Biochemist: The target is an ImmA/IrrE family metallo-endopeptidase from Sporolactobacillus.

Target sequence: MSSRIDQIVAAHIKRFKTNDPFKIAAANNIMVKFWTFSNNEVFGIYRYERRNRFVFINRNLPISQQIFTCGHEVFHALYHTRMNTLFLSKNTLYPVGRFEREASEYSTKLLLYGISKNSDMTKESVCKEYGIPYEMQQYM

Starting minibinder: DSMKEIFVAILREKGLLDEANADRTGASPEQVRALRSYADTSKSFDEFLDRIERNDSLRSFLDRFIAQ

Predicted structure:
């Protein structure tokens, strides 16, 4: 039986016709901007201000990691709407709670949706190619 | 640009566009003046954020604000 996050991802793919988190954000009026953070360990930030949903993504990340971060923050915007969150690189190694795990699981499963079954790539190799944090293999 | 005006309103609400609030916000007079100038002269939200981002002093200050 599919997990709750699996069901959400499938529903989003069906509803928005894409697994691109930037397009999902745009479809939901989530404002996504790139930003140069002083602390380069910051992957991104989600903020809810004056009924507007803002996502800031670290401009200095490799593009694959920017895409992963976007999916993570989009989940916060849609399911943790009134929470302000900070996504750090080290948070993929150390547990930060259910909300962060859900957002990372969502992004992992969204980006890997429909990946060809005829590929012989290991989970590790897939994570490298798609810029997914190594620890996210557990959601694959 | 309506999104620029929303963001400017957020900055004003937090006291970042008035030099009189420097003690409360920690923003220097120069930082406040730059924010006001960028808000007044930028044509879009993207231009406004880009100008802030290119100003290292202001960007570093707002990192702390955004990360809260």
């Amino acid at each position: 039986m599919s997990s709750r996050i699996d069901q959400i991802v499938a529903a989003h793919i069906k509803r928005f016709k894409t697994n691109d988190p930037f397009k999902i954000a745009a479809a939901n009026n989530i404002m996504v901007k790139f930003w140069t953070f002083s602390n380069n360990e910051v992957f991104g930030i989600y903020r809810y201000e004056r009924r507007n949903r803002f996502v800031f993504i670290n401009r200095n990340l490799p593009i694959s990691q920017q895409i992963f971060t976007c999916g993570h923050e989009v989940f916060h915007a849609l399911y943790h709407t009134r929470m302000n969150t900070l996504f750090l690189s080290k948070n993929t190694l150390y547990p930060v709670g259910r909300f962060e795990r859900e957002a990372s699981e969502y992004s992992t499963k969204l980006l890997l949706y429909g990946i060809s079954k005829n590929s012989d790539m290991t989970k590790e190799s897939v994570c490298k190619e798609y810029g997914i944090p190594y620890e996210m293999q557990q959601y694959m | 640009d309506s999104m620029k005006e929303i963001f400017v309103a957020i900055l004003r609400e937090k006291g970042l566009l008035d030099e009189a609030n420097a003690d409360r916000t920690g923003a220097s007079p120069e930082q406040v003046r730059a924010l006001r100038s960028y808000a007044d002269t930028s044509k879009s939200f993207d231009e406004f954020l880009d100008r802030i981002e290119r100003n290292d002093s202001l960007r570093s200050f707002l990192d702390r604000f955004i990360a809260q």

Structural biologist: All the structures and binding outcomes here are predicted, not measured.

Biochemist: In the binder's first helix, I10 lies against target E49, R50 and F54. In its third, F45 covers target M31, K33 and F54. With I10A/F45E, would predicted binding get stronger?

Structural biologist: No, it would weaken greatly, and the binder cannot be placed reliably. Both changes remove hydrophobic bulk around target F54, a likely cause, though their effects can't be separated.

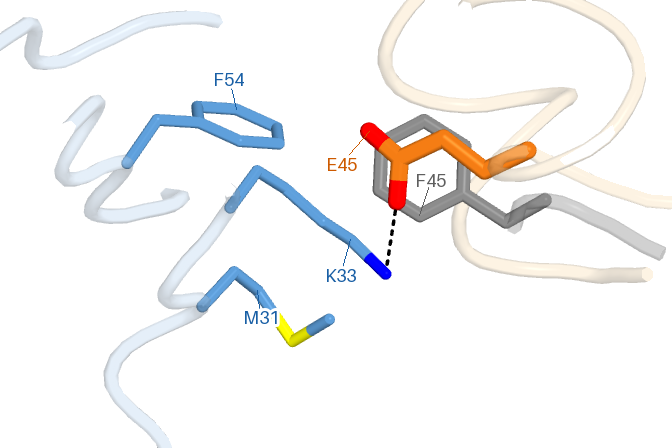
F45E beside target M31, K33 and F54, with the old side chain gray, the new one orange and target residues blue. Here and below, any dashes link polar atoms that lie close in one sampled model; the text follows the consensus of the predictions, so the two can differ.

Biochemist: Binder E13 forms a salt bridge with target R50. Pair a change there with another at F45: is E13M/F45D predicted to be stronger, weaker or unchanged?

Structural biologist: Much weaker, again with no dependable bound structure. Losing the salt bridge could hurt, as could putting a charge where an aromatic ring sat.

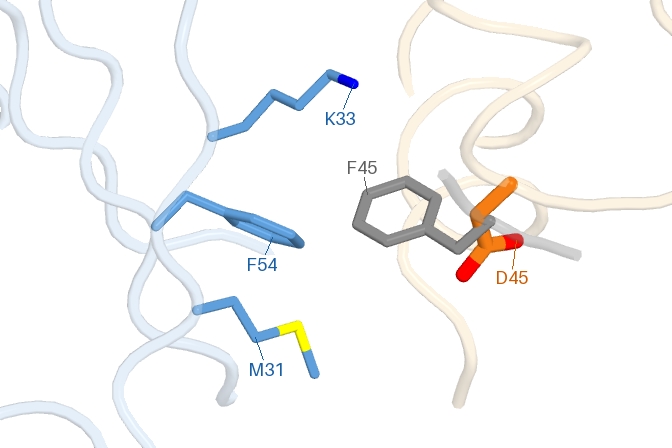
F45D with target M31, K33 and F54.

Biochemist: Binder M3, in the first helix, touches target M31 and F54. True or false: M3E is predicted to favor binding.

Structural biologist: True, by a wide margin. The glutamate gives up F54 but stays against M31 and forms a salt bridge with target K33, which probably explains the gain. Binder F65 also picks up a backbone hydrogen bond to target R47. M3E goes into the parent sequence.

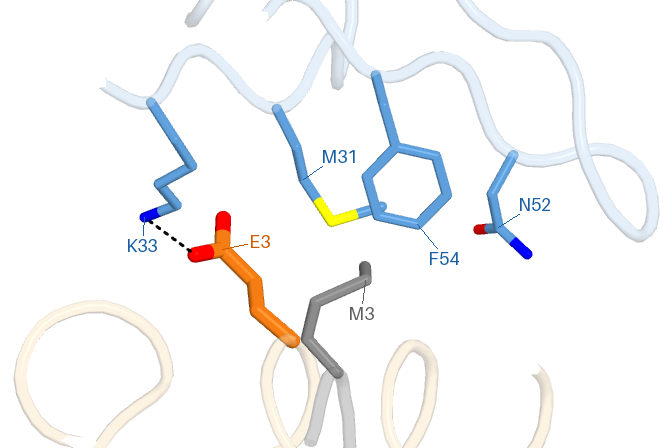
M3E with target M31, K33, N52 and F54.

Biochemist: In the fourth helix, binder I66 contacts target W35 and F56, and its backbone bonds to target R47. Would I66L strengthen modelled binding?

Structural biologist: No, it would stay about the same. Leucine keeps those contacts and adds target I45, so either hydrophobic shape seems to fit. The parent sequence keeps isoleucine.

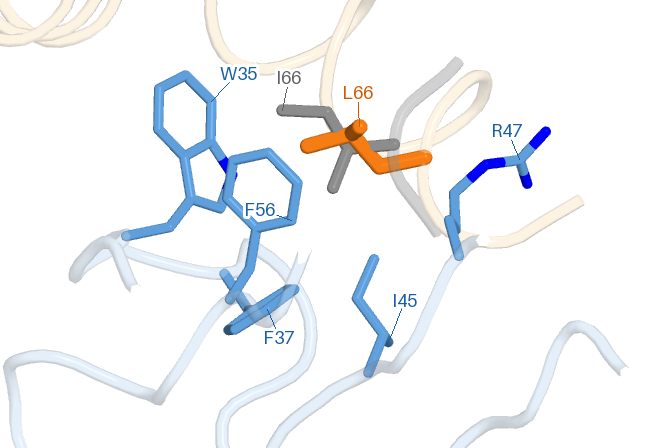
I66L with target W35, F37, I45, R47 and F56.

Biochemist: Binder F7 rests on target F54, and binder L49 on target K33 and W35. How does the prediction sort F7Y/L49F: stronger, weaker or no change?

Structural biologist: Far weaker. Both new rings reach target F56, but binder E3 and D46 lose their salt bridges to K33, while binder D50 gains one. The extra bulk may disturb the fit around that lysine, though I can't say which ring is responsible.

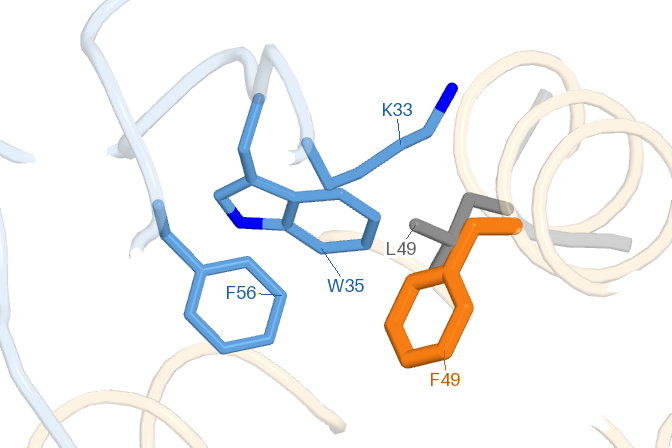
L49F with target K33, W35 and F56.

Biochemist: Binder E13 pairs with target R50. Binder D63, in the fourth helix, hydrogen-bonds to target W35 and S38 and touches F37. True or false: E13A/D63A should favor binding.

Structural biologist: False; it is predicted to disfavor binding heavily. A13 hardly reaches R50, and A63 lies against W35 and F37 without hydrogen bonds. Either loss of polar contacts could account for it.

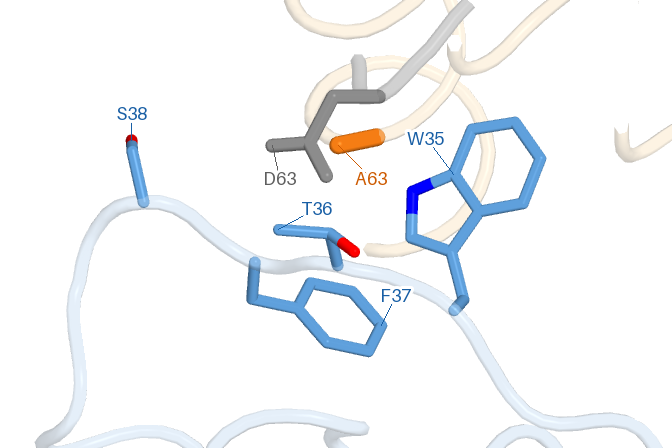
D63A with target W35, T36, F37 and S38.

Biochemist: Binder E53, in the third helix, touches target W35, hydrogen-bonds to target T36 and forms a salt bridge with target R59. Would E53L be expected to bind more tightly?

Structural biologist: No, about equally, so E53 stays. Leucine leans on the same target residues, and its nonpolar contact may make up for the lost polar bonds.

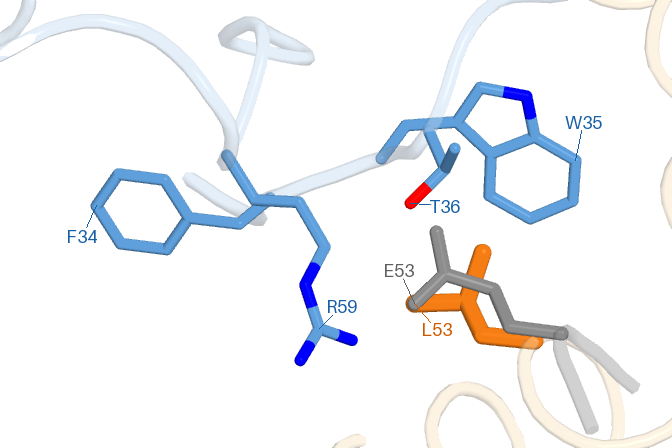
E53L with target F34, W35, T36 and R59.

Biochemist: Binder A9 only grazes target R50, while binder I66 sits against target W35 and F56. Is A9Y/I66A computed to be stronger, weaker or the same?

Structural biologist: Weaker. Tyrosine gets no real purchase on R50. A66 keeps the backbone bond to target R47 but leaves both aromatic rings, and binder F65 loses its bond to R47. I suspect the missing bulk at 66, but this mutant doesn't isolate it.

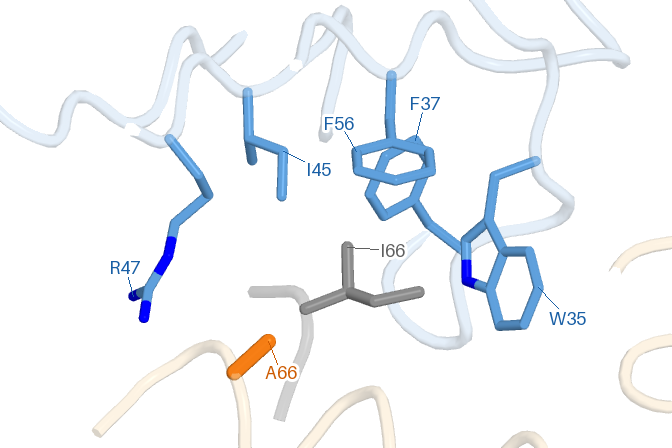
I66A with target W35, F37, I45, R47 and F56.

Biochemist: Back to binder E53, beside target W35, T36 and R59. True or false: the predictions favor E53F.

Structural biologist: False; predicted binding falls sharply. The ring touches target F34, W35 and T36 without glutamate's polar bonds. Binder I52 and binder R59 come away from W35, and the latter loses its hydrogen bond to the T36 backbone. Since leucine is tolerated, the ring's size or shape looks like the problem.

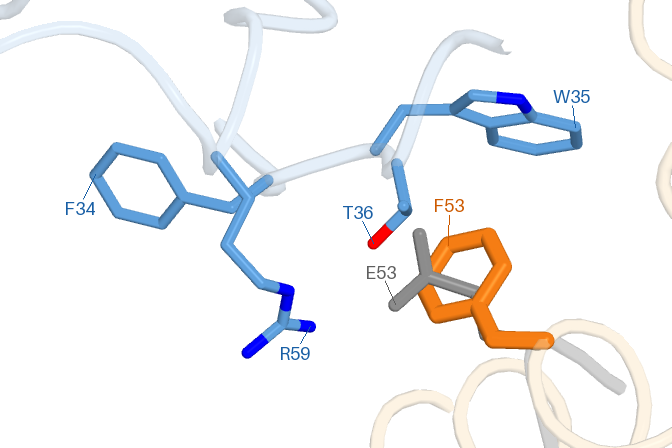
E53F with target F34, W35, T36 and R59.

Biochemist: Binder D46, in the third helix, makes a salt bridge with target K33. Would D46S raise the predicted affinity?

Structural biologist: No, it would hold about level, and D46 remains. Serine hydrogen-bonds to K33, which suggests a neutral partner suffices here, perhaps because binder E3 also supplies a charge.

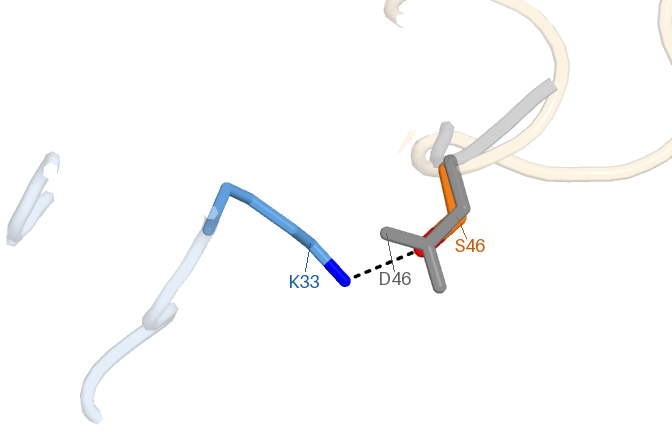
D46S with target K33.

Biochemist: And E53Y, replacing the glutamate that bonds to target T36 and R59? Is the prediction stronger, weaker or unchanged?

Structural biologist: Much weaker. Tyrosine lies against target W35 and T36, but its hydroxyl restores none of the polar bonds, and binder R59 again loses the T36 backbone. This position appears to suit aromatic rings poorly.

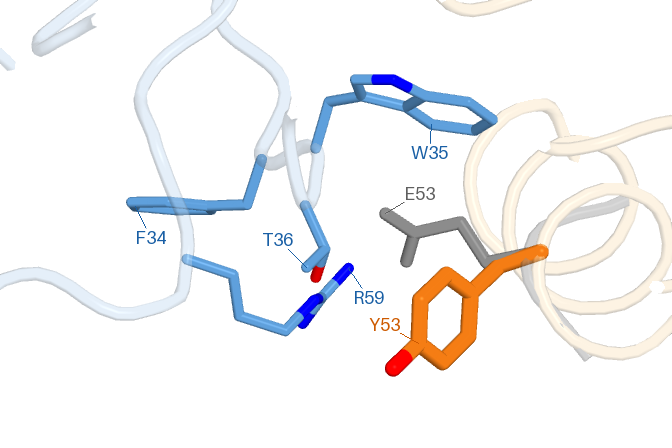
E53Y with target F34, W35, T36 and R59.

Biochemist: In the parent sequence, E13 pairs with target R50, and F45 contacts target K33 and F54. True or false: E13N/F45H improves computed binding.

Structural biologist: False; it is far worse, and the prediction settles on no trustworthy complex. Histidine may be too polar to stand in for phenylalanine. Every mutant that replaces F45 here loses a reliable placement, although each carries a second change.

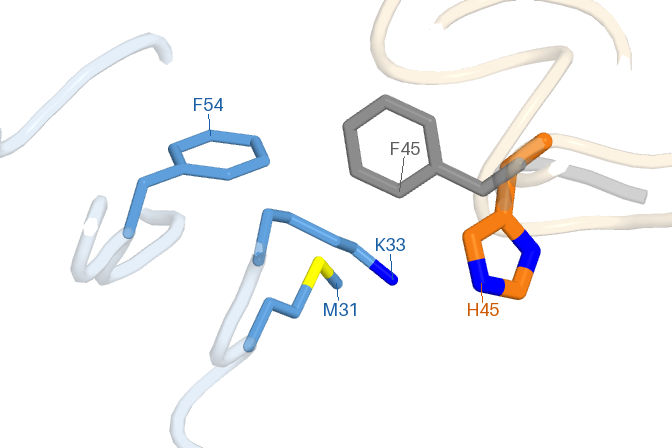
F45H with target M31, K33 and F54.

Biochemist: Binder I6, in the first helix, touches target M31 and N52. Binder D63 bonds to target W35 and S38. Would I6Q/D63Q strengthen predicted binding?

Structural biologist: No, it would weaken a great deal. Q6 keeps only N52. Q63 still touches target W35 and F37, but trades aspartate's hydrogen bonds for one to the target T36 backbone, and binder I52 and R59 slip off W35. The longer side chain may unsettle the packing around that tryptophan, though I6Q could contribute.

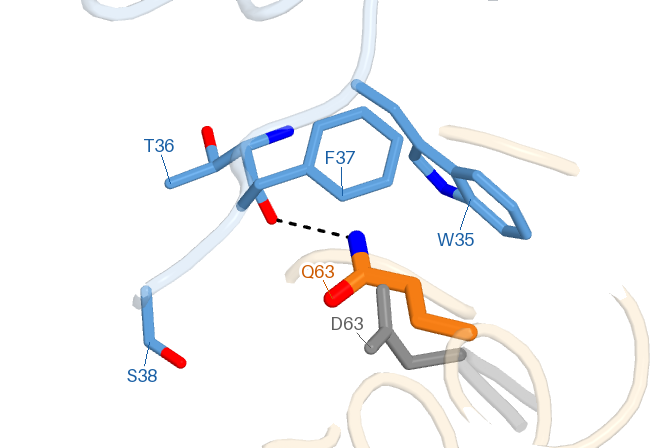
D63Q with target W35, T36, F37 and S38.

Biochemist: Binder E3 touches target M31 and pairs with K33, whereas binder S60, in the fourth helix, just brushes target S38. Which predicted bin for E3A/S60A: stronger, weaker or no change?

Structural biologist: Weaker, by a lot. A60 is as peripheral as the serine, while A3 loses the salt bridge and nearly all contact with M31. That points to position 3, in keeping with the gain from M3E.

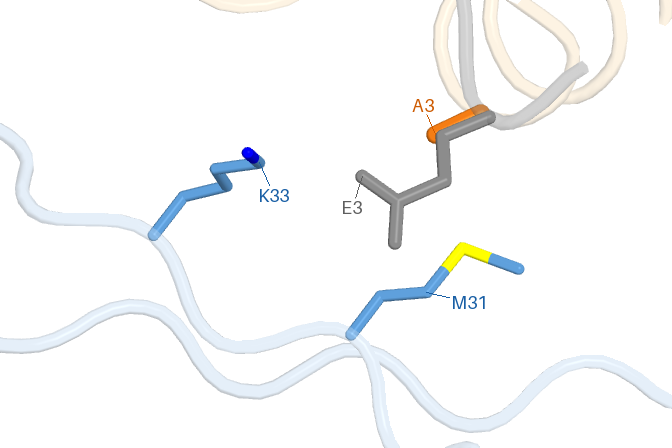
E3A with target M31 and K33.

Biochemist: Return to binder D46 and its salt bridge to target K33. True or false: D46I is expected to help binding.

Structural biologist: False; the prediction is much worse. Isoleucine scarcely meets K33 and cannot hydrogen-bond to it. Given that serine works, a polar group seems to matter more here than the charge itself.

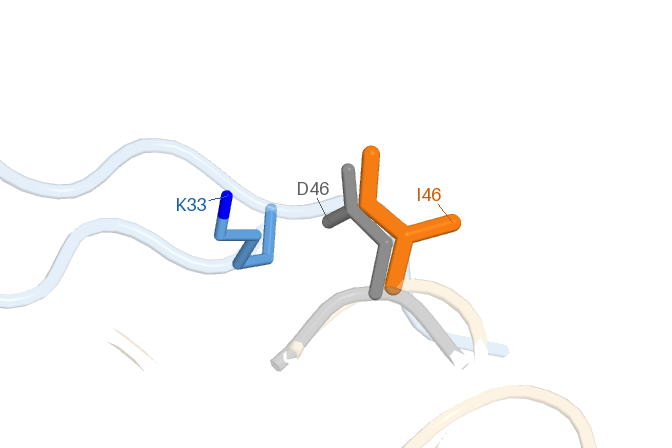
D46I with target K33.

Biochemist: Again take binder I6, against target M31 and N52, and binder D63, bonded to target W35 and S38. Would I6K/D63T be predicted to bind more strongly?

Structural biologist: Yes, plainly so. K6 touches only N52. T63 gives up S38 but stays against target F37 and keeps the hydrogen bond to W35, which alanine and glutamine both lose. That may explain why threonine is tolerated, but the contacts don't explain the gain, and neither change can claim it alone. Both join the parent sequence.

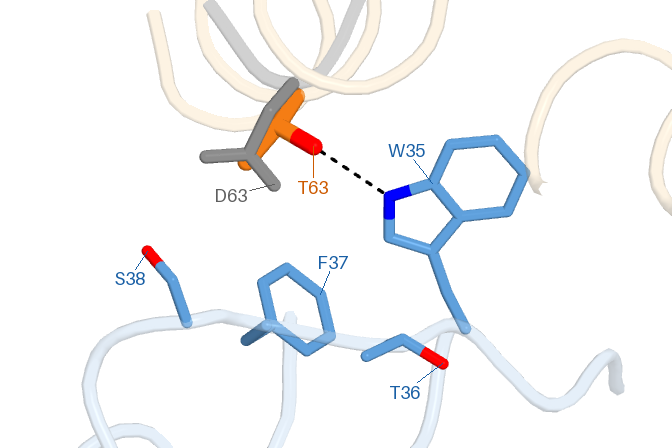
D63T with target W35, T36, F37 and S38.

Biochemist: Binder E3 still touches target M31 and pairs with K33. Does E3F come out stronger, weaker or unchanged in the prediction?

Structural biologist: Weaker. Phenylalanine contacts target N29 and M31 but forfeits the salt bridge. Binder F45 also loses touch with K33, and a new pairing between binder D50 and that lysine evidently doesn't compensate. Glutamate's charge probably sets it apart from methionine, alanine and phenylalanine.

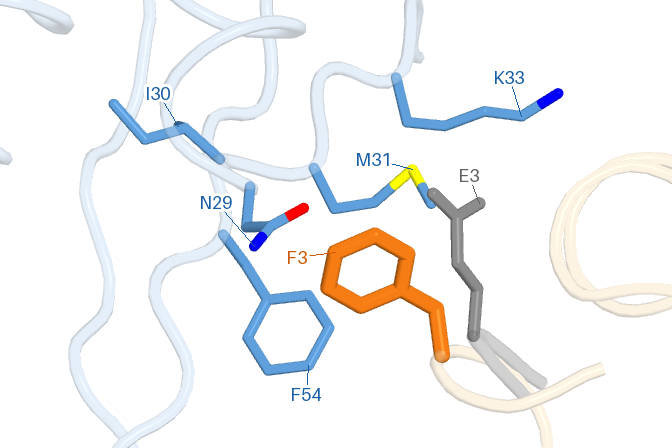
E3F with target N29, I30, M31, K33 and F54.

Biochemist: True or false: D46N, replacing the aspartate that pairs with target K33, favors modelled binding.

Structural biologist: False; it is essentially unaffected, so aspartate stays. Asparagine hydrogen-bonds to K33 as serine does, supporting the idea that a small polar partner is enough.

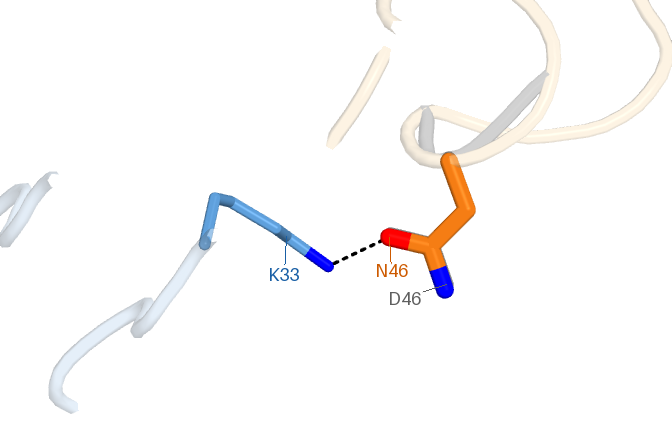
D46N with target K33.

Biochemist: Binder I10 lies against target E49, R50 and F54. Binder I66 now touches target I45 and F56, with its backbone bonded to R47. Would I10V/I66L strengthen predicted binding?

Structural biologist: Yes, clearly, and both changes are kept. V10 retains isoleucine's partners, and L66 keeps F56 and the R47 bond but leaves I45. Binder F7 now reaches target F56 and binder A9 meets R50, although binder E13 comes near the like charge of target E49. The smaller valine may let the first helix settle closer. I66L alone makes little difference, but that is in an earlier parent sequence, so the credit remains uncertain.

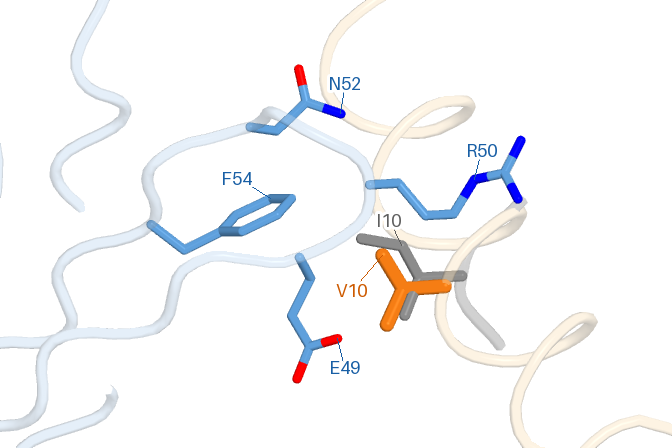
I10V with target E49, R50, N52 and F54.

Biochemist: Which design comes out best overall?

Structural biologist: The one carrying M3E/I6K/I10V/D63T/I66L. It is predicted to bind far better than the start, with a confidently modelled interface.

Final sequence: DSEKEKFVAVLREKGLLDEANADRTGASPEQVRALRSYADTSKSFDEFLDRIERNDSLRSFLTRFLAQ

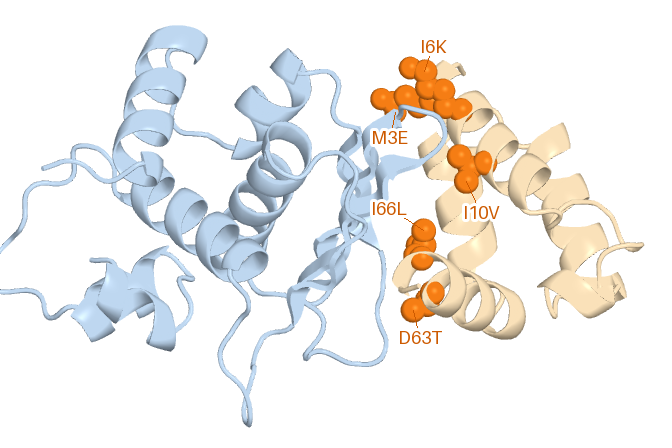
The whole final complex, with the target pale blue, the binder pale orange and side chains that differ from the start as orange spheres.

Biochemist: So what does this target want from a binder?

Structural biologist: The predictions favor hydrophobic cover for the target's strand residues W35, F54 and F56. Binder F7, V10 and F45 meet F54, and binder L49, I52, L62 and L66 lie over W35 or F56. Phenylalanine looks safest at 45, and a medium-sized aliphatic side chain at 10 and 66.

Around that core, they favor glutamate at 3 and aspartate, serine or asparagine at 46, all facing target K33. Position 53 accepts glutamate or leucine, and 63 seems to want a short side chain that hydrogen-bonds to target W35. The best design also keeps salt bridges from binder E13 to target R50 and binder K14 to target E49, along with backbone bonds from its C-terminal end to target R47.

They disfavor aromatic rings at 53, isoleucine at 46 and nonpolar residues at 3. With less certainty, because these changes come in pairs, they also argue against polar residues at 45, removing the charge at 13, enlarging 7 and 49 together, and alanine at 10, 63 or 66.